# Substitutions in a minibinder against a DUF3825 protein

The binder covers a largely hydrophobic helix face and its neighbouring loops on a DUF3825 domain-containing protein from Bacillota. It is a 63-residue minibinder that lays two helices across this surface.

Target sequence, possibly one domain of the full protein: MGTIREDVFLGTTEKYNQKLEMLAKMAQQEKWTYKKIQESDPYRILRNYIQFTYNRIDEENKFVYSSDGKLRCMNTGLLTVYNQEIVAIFAKNDMQGKQPWFFNGFFKETDKFFTTNFSSLPLLADYCDNVKDLIYDNGLELKLKKEHIIDDNFERFVAAGYSNKALISVLLDSAKGTLEKKLKRNFKLALPFYYRNTETGESKIQLLAPLYFPGAPVRLALVLNKIQSDAKEYYEGVTVLPVEWAYMNSRLIVKPDEEWAKIMDEIDSTSDKNSIQEAIDNVD

Starting binder: SRRERNRRNLRRLQARFRRFFAEAERRMANAKGERDQERILRQFARELIGWTDRHMELFDLRR

Modelled complex:
């Protein structure tokens, strides 16, 4: 599964941003980018949200087609201030060597272009087979794959001022204890994220939780897999990701908890715009 | 403001921790074998408990 741009002609970046601006104004208000990149990338989180919503709708075959098949739409999952559903509409593109669809824009369920061409609202993207996977269970043990975390992310640790792997291992033990204490007091600190490996087609819900190192701002999120075997159920911390990336991608399922907003405020006050842009663009 | 005071307190904690961590790195770099490394790591872990408690207190102030 590729990007929306592989299937859909979106126009220039400027023209697509204009349509995203219209969506942001139409929808109930949210923070759709980071303060430091507002001028250069004003709808970065919304662009990501639409990209992954499109991918999930495609996976689930939830596009609704006009009777002649020349138009299709998807549910954005966003609502207006009057709680009207908002759809994206695409027109079939018959030109050879080009994307098969052209993006017409975002429309309310009450707009004539939608009501004239479609007989039903499309279904919402659905990211979850088991709702219990969305919620951190404090009854389960949390285990860290510390060597894997450290070795795969050592450059991130070095950039943050941590150059000794044995000392980092002790820091991770401390951070695990701090995280467990915070999760017992607020389980919503662990945000659900829909992970899909595009090479294998495998998908699952992961949890993303802030990694609290003493004496440092929160920069990394711990990625938790729920491991379920015949005899055991536990969480495994398998890697770390920048908190900017985690914040952006958690919006697919939930609106992040207030504690994450505080973490993002600190990033906006202490990081430069290039660091933020790198964190959200260069994961993996 | 309260937000500004919390930021200043956090920056002071960060600077103190950086000095603490830099000393631990110097001791590891100068360690005389695996037994010495293990001793340094055990001391680091013990001292880290106090830093963790102090760090959590500052996060509570940022509520």
């Amino acid at each position: 599964m590729g990007t929306i741009r592989e299937d859909v002609f979106l126009g220039t970046t400027e023209k697509y941003n204009q349509k995203l601006e219209m969506l942001a104004k139409m929808a109930q208000q949210e923070k759709w980018t980071y303060k430091k990149i507002q001028e250069s990338d004003p709808y970065r989180i919304l662009r990501n949200y639409i990209q992954f919503t499109y991918n999930r709708i495609d996976e689930e075959n939830k596009f609704v087609y006009s009777s002649d098949g020349k138009l299709r739409c998807m549910n954005t999952g966003l609502l207006t201030v009057y709680n009207q559903e908002i759809v994206a509409i695409f027109a079939k593109n018959d030109m050879q060597g080009k994307q098969p669809w052209f993006f017409n824009g975002f429309f309310k369920e009450t707009d004539k272009f939608f009501t004239t061409n479609f007989s039903s609202l499309p279904l919402l993207a659905d990211y979850c087979d088991n709702v219990k996977d969305l919620i951190y269970d404090n009854g389960l043990e949390l285990k860290l794959k510390k060597e894997h975390i450290i070795d795969d992310n050592f450059e991130r640790f070095v950039a943050a001022g941590y150059s000794n792997k044995a000392l980092i291992s002790v820091l991770l033990d401390s951070a695990k204890g701090t995280l467990e204490k915070k999760l017992k007091r607020n389980f919503k600190l662990a945000l659900p994220f829909y992970y899909r490996n595009t090479e294998t087609g495998e998908s699952k819900i992961q949890l993303l939780a802030p990694l609290y190192f003493p004496g440092a701002p929160v920069r990394l999120a711990l990625v938790l897999n729920k491991i379920q075997s015949d005899a055991k159920e536990y969480y495994e911390g398998v890697t770390v990701l920048p908190v900017e990336w985690a914040y952006m991608n958690s919006r697919l399922i939930v609106k992040p908890d207030e504690e994450w907003a505080k973490i993002m405020d600190e990033i906006d006050s202490t990081s430069d715009k290039n660091s933020i842009q790198e964190a959200i663009d260069n994961v993996d | 403001s309260r937000r500004e005071r919390n930021r200043r307190n956090l920056r002071r904690l960060q600077a103190r921790f950086r000095r603490f961590f830099a000393e631990a790195e110097r001791r590891m770099a100068n360690a005389k074998g695996e037994r010495d490394q293990e001793r340094i790591l055990r001391q680091f872990a013990r001292e880290l408990i106090g830093w963790t408690d102090r760090h959590m207190e500052l996060f509570d102030l940022r509520r």

Every structure and outcome here comes from computational prediction, with nothing measured in an assay. Each variant is built on the best design so far, the current lead, and compared with it. Residues numbered up to 63 below are the binder's, and higher numbers are the target's.

## Q14W+A24Y+F44E

After Q14W+A24Y+F44E, the binder is predicted to bind far more loosely. In the lead, Q14 rests on target G215, A24 on L167, and F44 on the hydrophobic patch of L167, V170 and L171. The variant cannot be placed reliably, so its contacts are unknown. Burying glutamate's charge against that patch is a plausible cost, though either new ring could also crowd the interface.

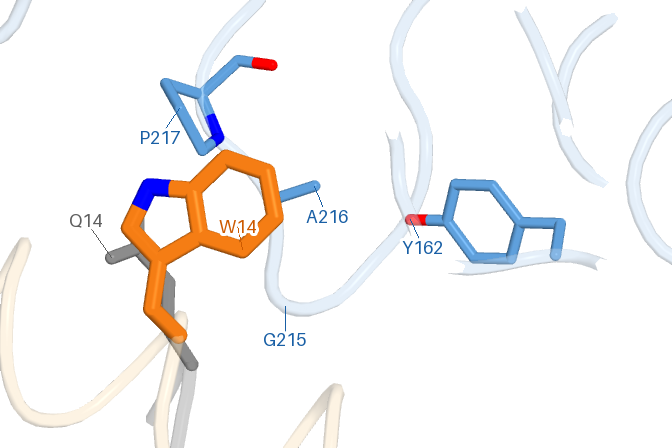
Q14W overlaid on the lead's pose near target Y162, G215, A216 and P217, with the old side chain gray, the new one orange and target residues blue. Here and below, any dashes link polar atoms that lie close in one sampled model; the text goes by what most predictions agree on, which may be fewer bonds.

## F17M+L41Y

In this binder, F17M+L41Y sharply reduces predicted binding. F17 ordinarily lies against target P214 and G215, and L41 against A166 and L167. No dependable pose emerges for the variant. Methionine may cover the proline less well than a flat ring, or tyrosine may be too bulky for leucine's spot.

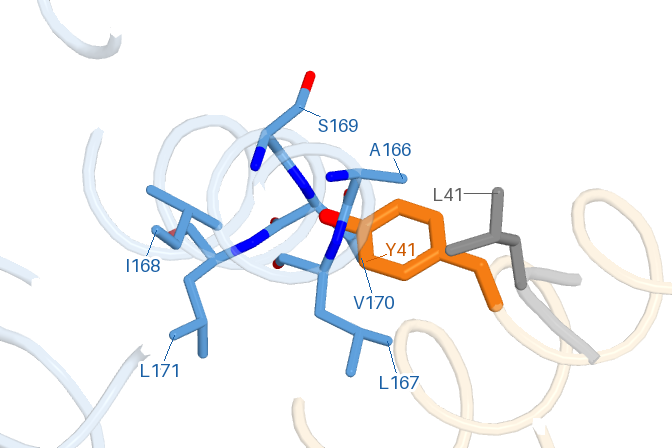
L41Y overlaid on the lead's pose, beside target residues A166 through L171.

## H55F+F59Y

Summary for H55F+F59Y: a neutral change in predicted affinity. H55 touches target P214, and F55 keeps that contact while adding G215. Position 59 goes from grazing target K182 to grazing A216. Both swaps retain a ring, which may explain the similar result, and neither is carried forward.

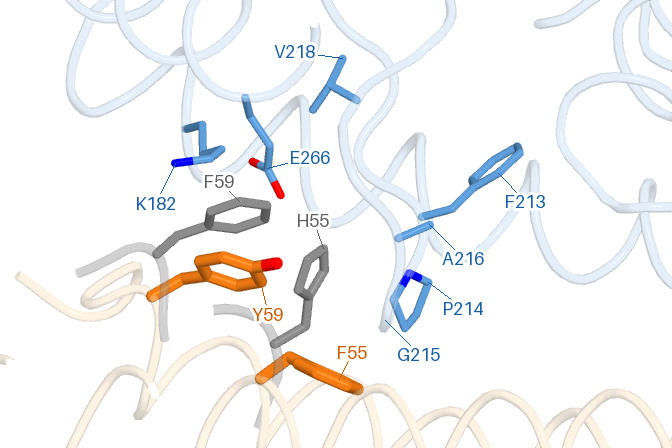
H55F+F59Y with target K182, F213 through A216, V218 and E266.

## R7M+F17M+E25K

R7M+F17M+E25K, compared with the current lead, is predicted to reduce affinity greatly. R7 has no stable partner, but E25 hydrogen-bonds to target S163 and to the backbone of S163 and N164. Lysine cannot accept hydrogen bonds as a carboxylate does. That is a reasonable suspect, but the variant has no trustworthy pose and also removes the F17 ring from target P214.

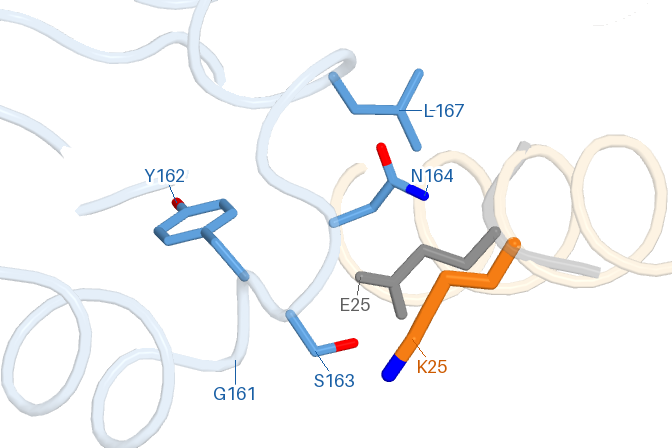
E25K overlaid on the lead's pose, near target G161 through N164 and L167.

## F21W

The predicted affinity conferred by F21W roughly equals that of the current lead. Tryptophan keeps phenylalanine's contacts with target Y162, L167 and L171, reaches I168, and hydrogen-bonds to the G161 backbone. Meanwhile, binder F44 loses touch with target L171, so gains and losses may cancel. F21 stays.

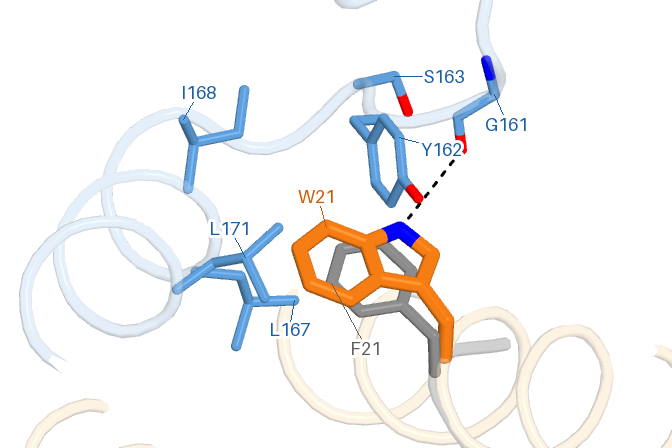
F21W among target G161, Y162, S163, L167, I168 and L171.

## R7L

After R7L, the binder is expected to bind about as before. Neither arginine nor leucine holds a lasting contact here. A hydrogen bond appears between binder Q14 and target E266 without evident benefit, and the lead keeps R7.

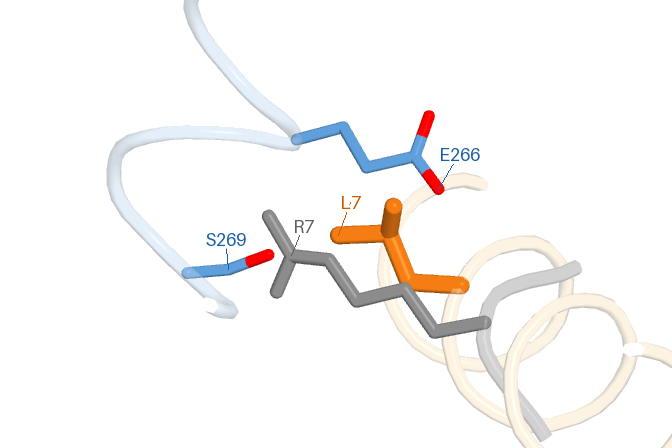
R7L with target E266 and S269.

## E25D+F44L+M56L

In this binder, E25D+F44L+M56L severely reduces modelled binding. M56 has no consistent contact in the lead, whereas E25 bonds to the target's S163 loop and F44 covers L167, V170 and L171. Aspartate keeps the charge with less reach, and leucine stays hydrophobic with less surface. Either shortfall could matter, but the variant's placement is too uncertain to tell.

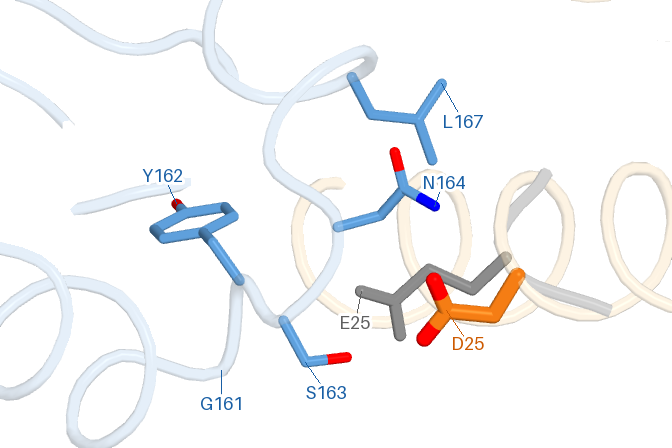
E25D overlaid on the lead's pose, near target G161 through N164 and L167.

## L13A+F44Y+F59M

Summary for L13A+F44Y+F59M: a predicted setback. Y44 still meets target L167 and V170 but loses L171, perhaps because its hydroxyl fits poorly on a nonpolar patch. Position 13 has no regular partner before or after, and M59 gives up a faint contact with target K182. The ring at 44 is the likeliest cause, though it is not tested alone.

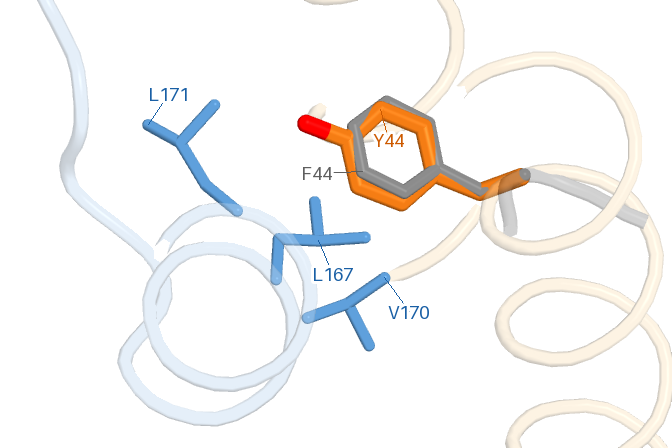
F44Y against target L167, V170 and L171.

## F17L+R62N

F17L+R62N, compared with the current lead, is predicted to weaken affinity drastically. The variant yields no reliable pose. Since R62 makes no persistent contact in the lead, suspicion falls on removing the F17 ring from target P214 and G215. Aromatic faces stack well on proline, an explanation that also fits both F17M variants. The starting design remains the lead.

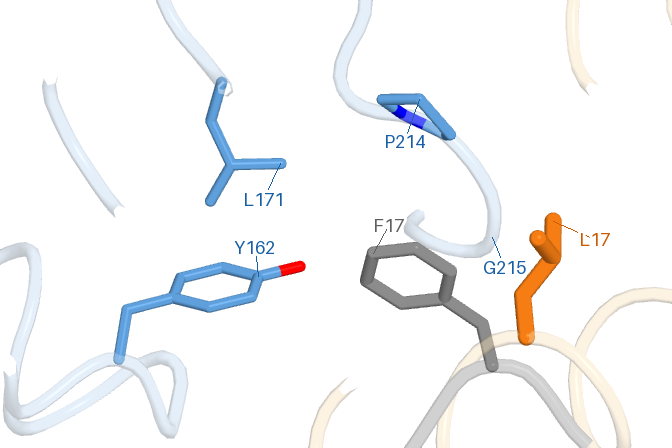
F17L with target Y162, L171, P214 and G215.

## R11H+Q14F

The computed affinity conferred by R11H+Q14F exceeds that of the current lead. Where R11 has no settled partner, H11 hydrogen-bonds to target S269 and touches T270. F14 extends glutamine's G215 contact across target A216, P217 and E266. Binder L13 and F17 also gain contacts on the G215 loop, while L48 and T52 let go of target S174. The broader coverage may outweigh that loss. Both substitutions enter the new lead, with their separate shares unknown.

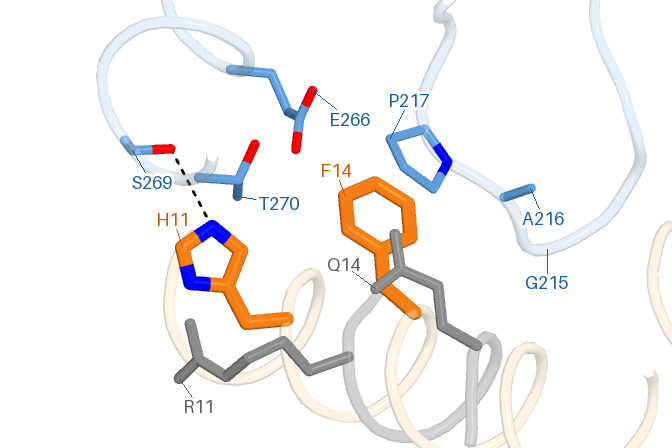
R11H+Q14F near target G215, A216, P217, E266, S269 and T270.

## F14R

After F14R, the binder is predicted to bind more loosely. Arginine still lies along target G215, A216 and P217, and forms a salt bridge with E266. However, binder H11, L13 and F17 lose their new packing contacts, even as helix 2 regains contacts with target S174 and P214. The ring may seat helix 1 better, and an exposed salt bridge often earns little. F14 stays.

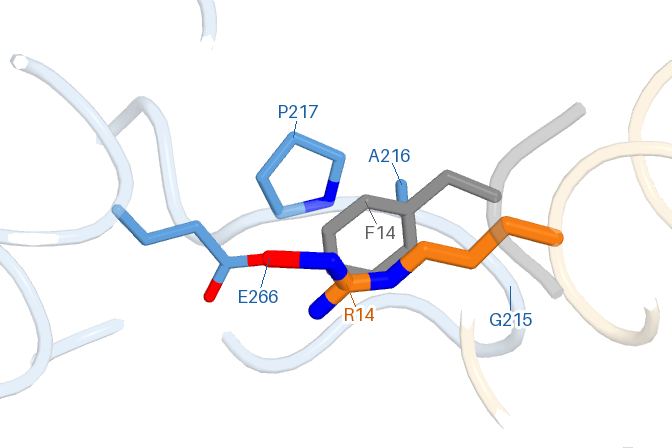
F14R beside target G215, A216, P217 and E266.

## H11N+L13S+F14I

In this binder, H11N+L13S+F14I reduces predicted binding. N11 loses histidine's hold on target S269 and T270, S13 only brushes G215, and I14 retains just P217. Binder H55 picks up target G215, but apparently this does not make up for the smaller side chains on helix 1. The lead is unchanged.

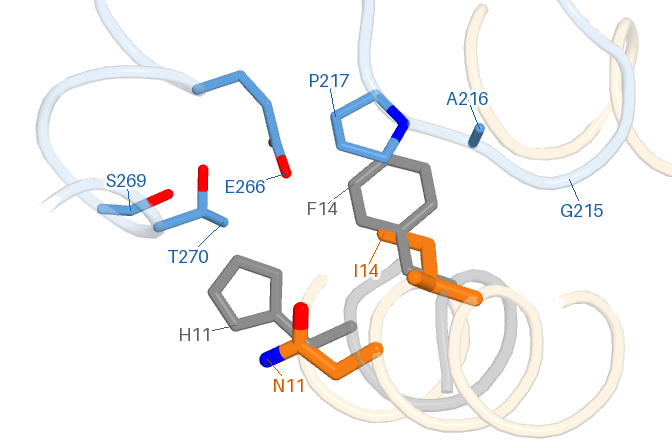
H11N and F14I with target G215, A216, P217, E266, S269 and T270.

## F14Q+R62L+R63D

Summary for F14Q+R62L+R63D: a predicted improvement. Q14 gives up the ring's contacts with target P217 and E266, but keeps G215 and A216 and hydrogen-bonds to the A216 backbone. Neither terminal arginine engages the target consistently, whereas L62 lies against K262 and E266, and D63 just reaches K262.

Elsewhere, binder R7 forms a salt bridge with target E266 and T52 recovers its bond to S174, while L13, F17 and W51 shed some loop contacts. Removing positive charge near target K262 may help the binder's tail settle, although no substitution is isolated. All three are carried forward.

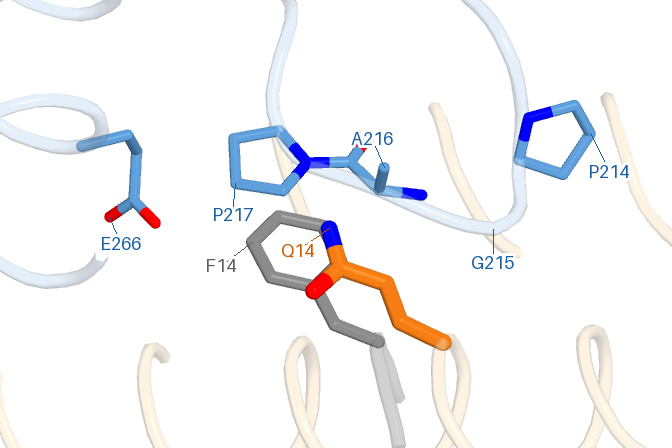
F14Q beside target P214 through P217 and E266.

## F59W

F59W, compared with the current lead, is predicted to enhance affinity. In this lead, F59 already sits against target Y212 and K262, with its backbone hydrogen-bonded to K262. Tryptophan keeps these contacts, extends to E259, I263 and E266, and hydrogen-bonds to E259. The indole's larger face and NH donor seem well suited to this mix of nonpolar and acidic surface. Binder H55 also gains bonds to the target backbone at F213 and A216, and Q14 reaches P217. W59 is kept.

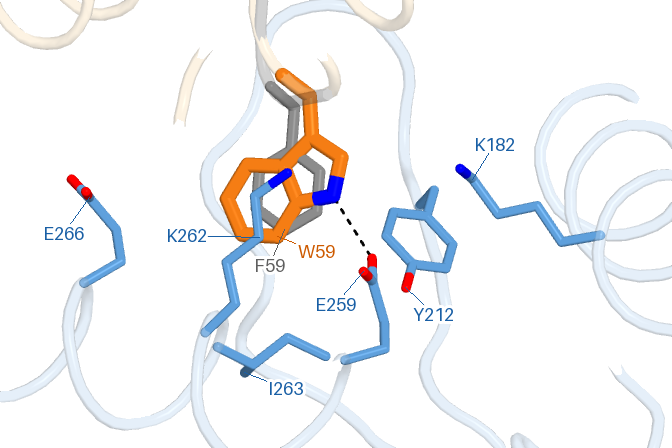
F59W among target K182, Y212, E259, K262, I263 and E266.

## The resulting design: R11H+F59W+R62L+R63D

The best design overall carries R11H+F59W+R62L+R63D, with position 14 back at its original glutamine. It is predicted to bind far better than the start, and its interface is modelled with confidence.

Final binder: SRRERNRRNLHRLQARFRRFFAEAERRMANAKGERDQERILRQFARELIGWTDRHMELWDLLD

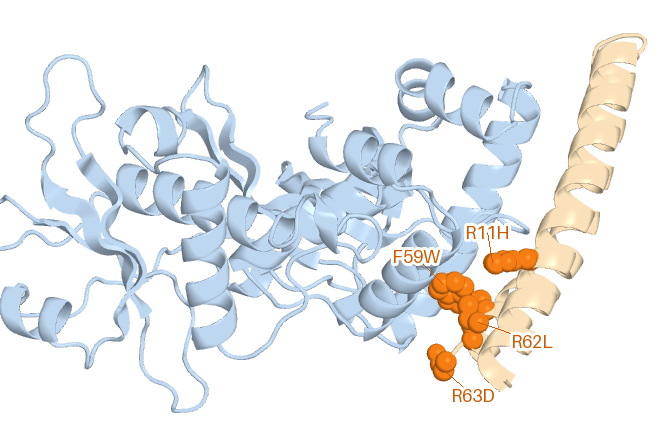
The whole final complex, with the target pale blue, the binder pale orange and side chains that differ from the start as orange spheres.

## What this target wants from a binder

The predictions favor hydrophobic cover over target L167, V170 and L171, supplied chiefly by binder F21, L41, F44 and L48. Position 21 accepts tryptophan, while 44 appears to prefer phenylalanine. On either side, they favor an aromatic ring at 17 against target P214 and a glutamate at 25 long enough to bond to the S163 loop. Variants replacing F17, E25 or F44 all fare worse, so even conservative swaps there look risky, although each comes with other substitutions.

Toward the target helix running from E259 to T270, the clearest preference is tryptophan at 59, tested with L62 and D63 already present. Histidine at 11 and that less positive tail are favored as parts of combinations. In the final model, binder H11 and R7 engage target E266, D63 pairs with K262, and H55 bonds to the backbone of the loop around G215.

Position 14 appears in successive leads as glutamine or phenylalanine, while arginine is disfavored relative to phenylalanine despite its salt bridge. The predictions also argue against putting a charge or hydroxyl at 44, and against judging any substitution by a new contact without checking what its neighbours lose.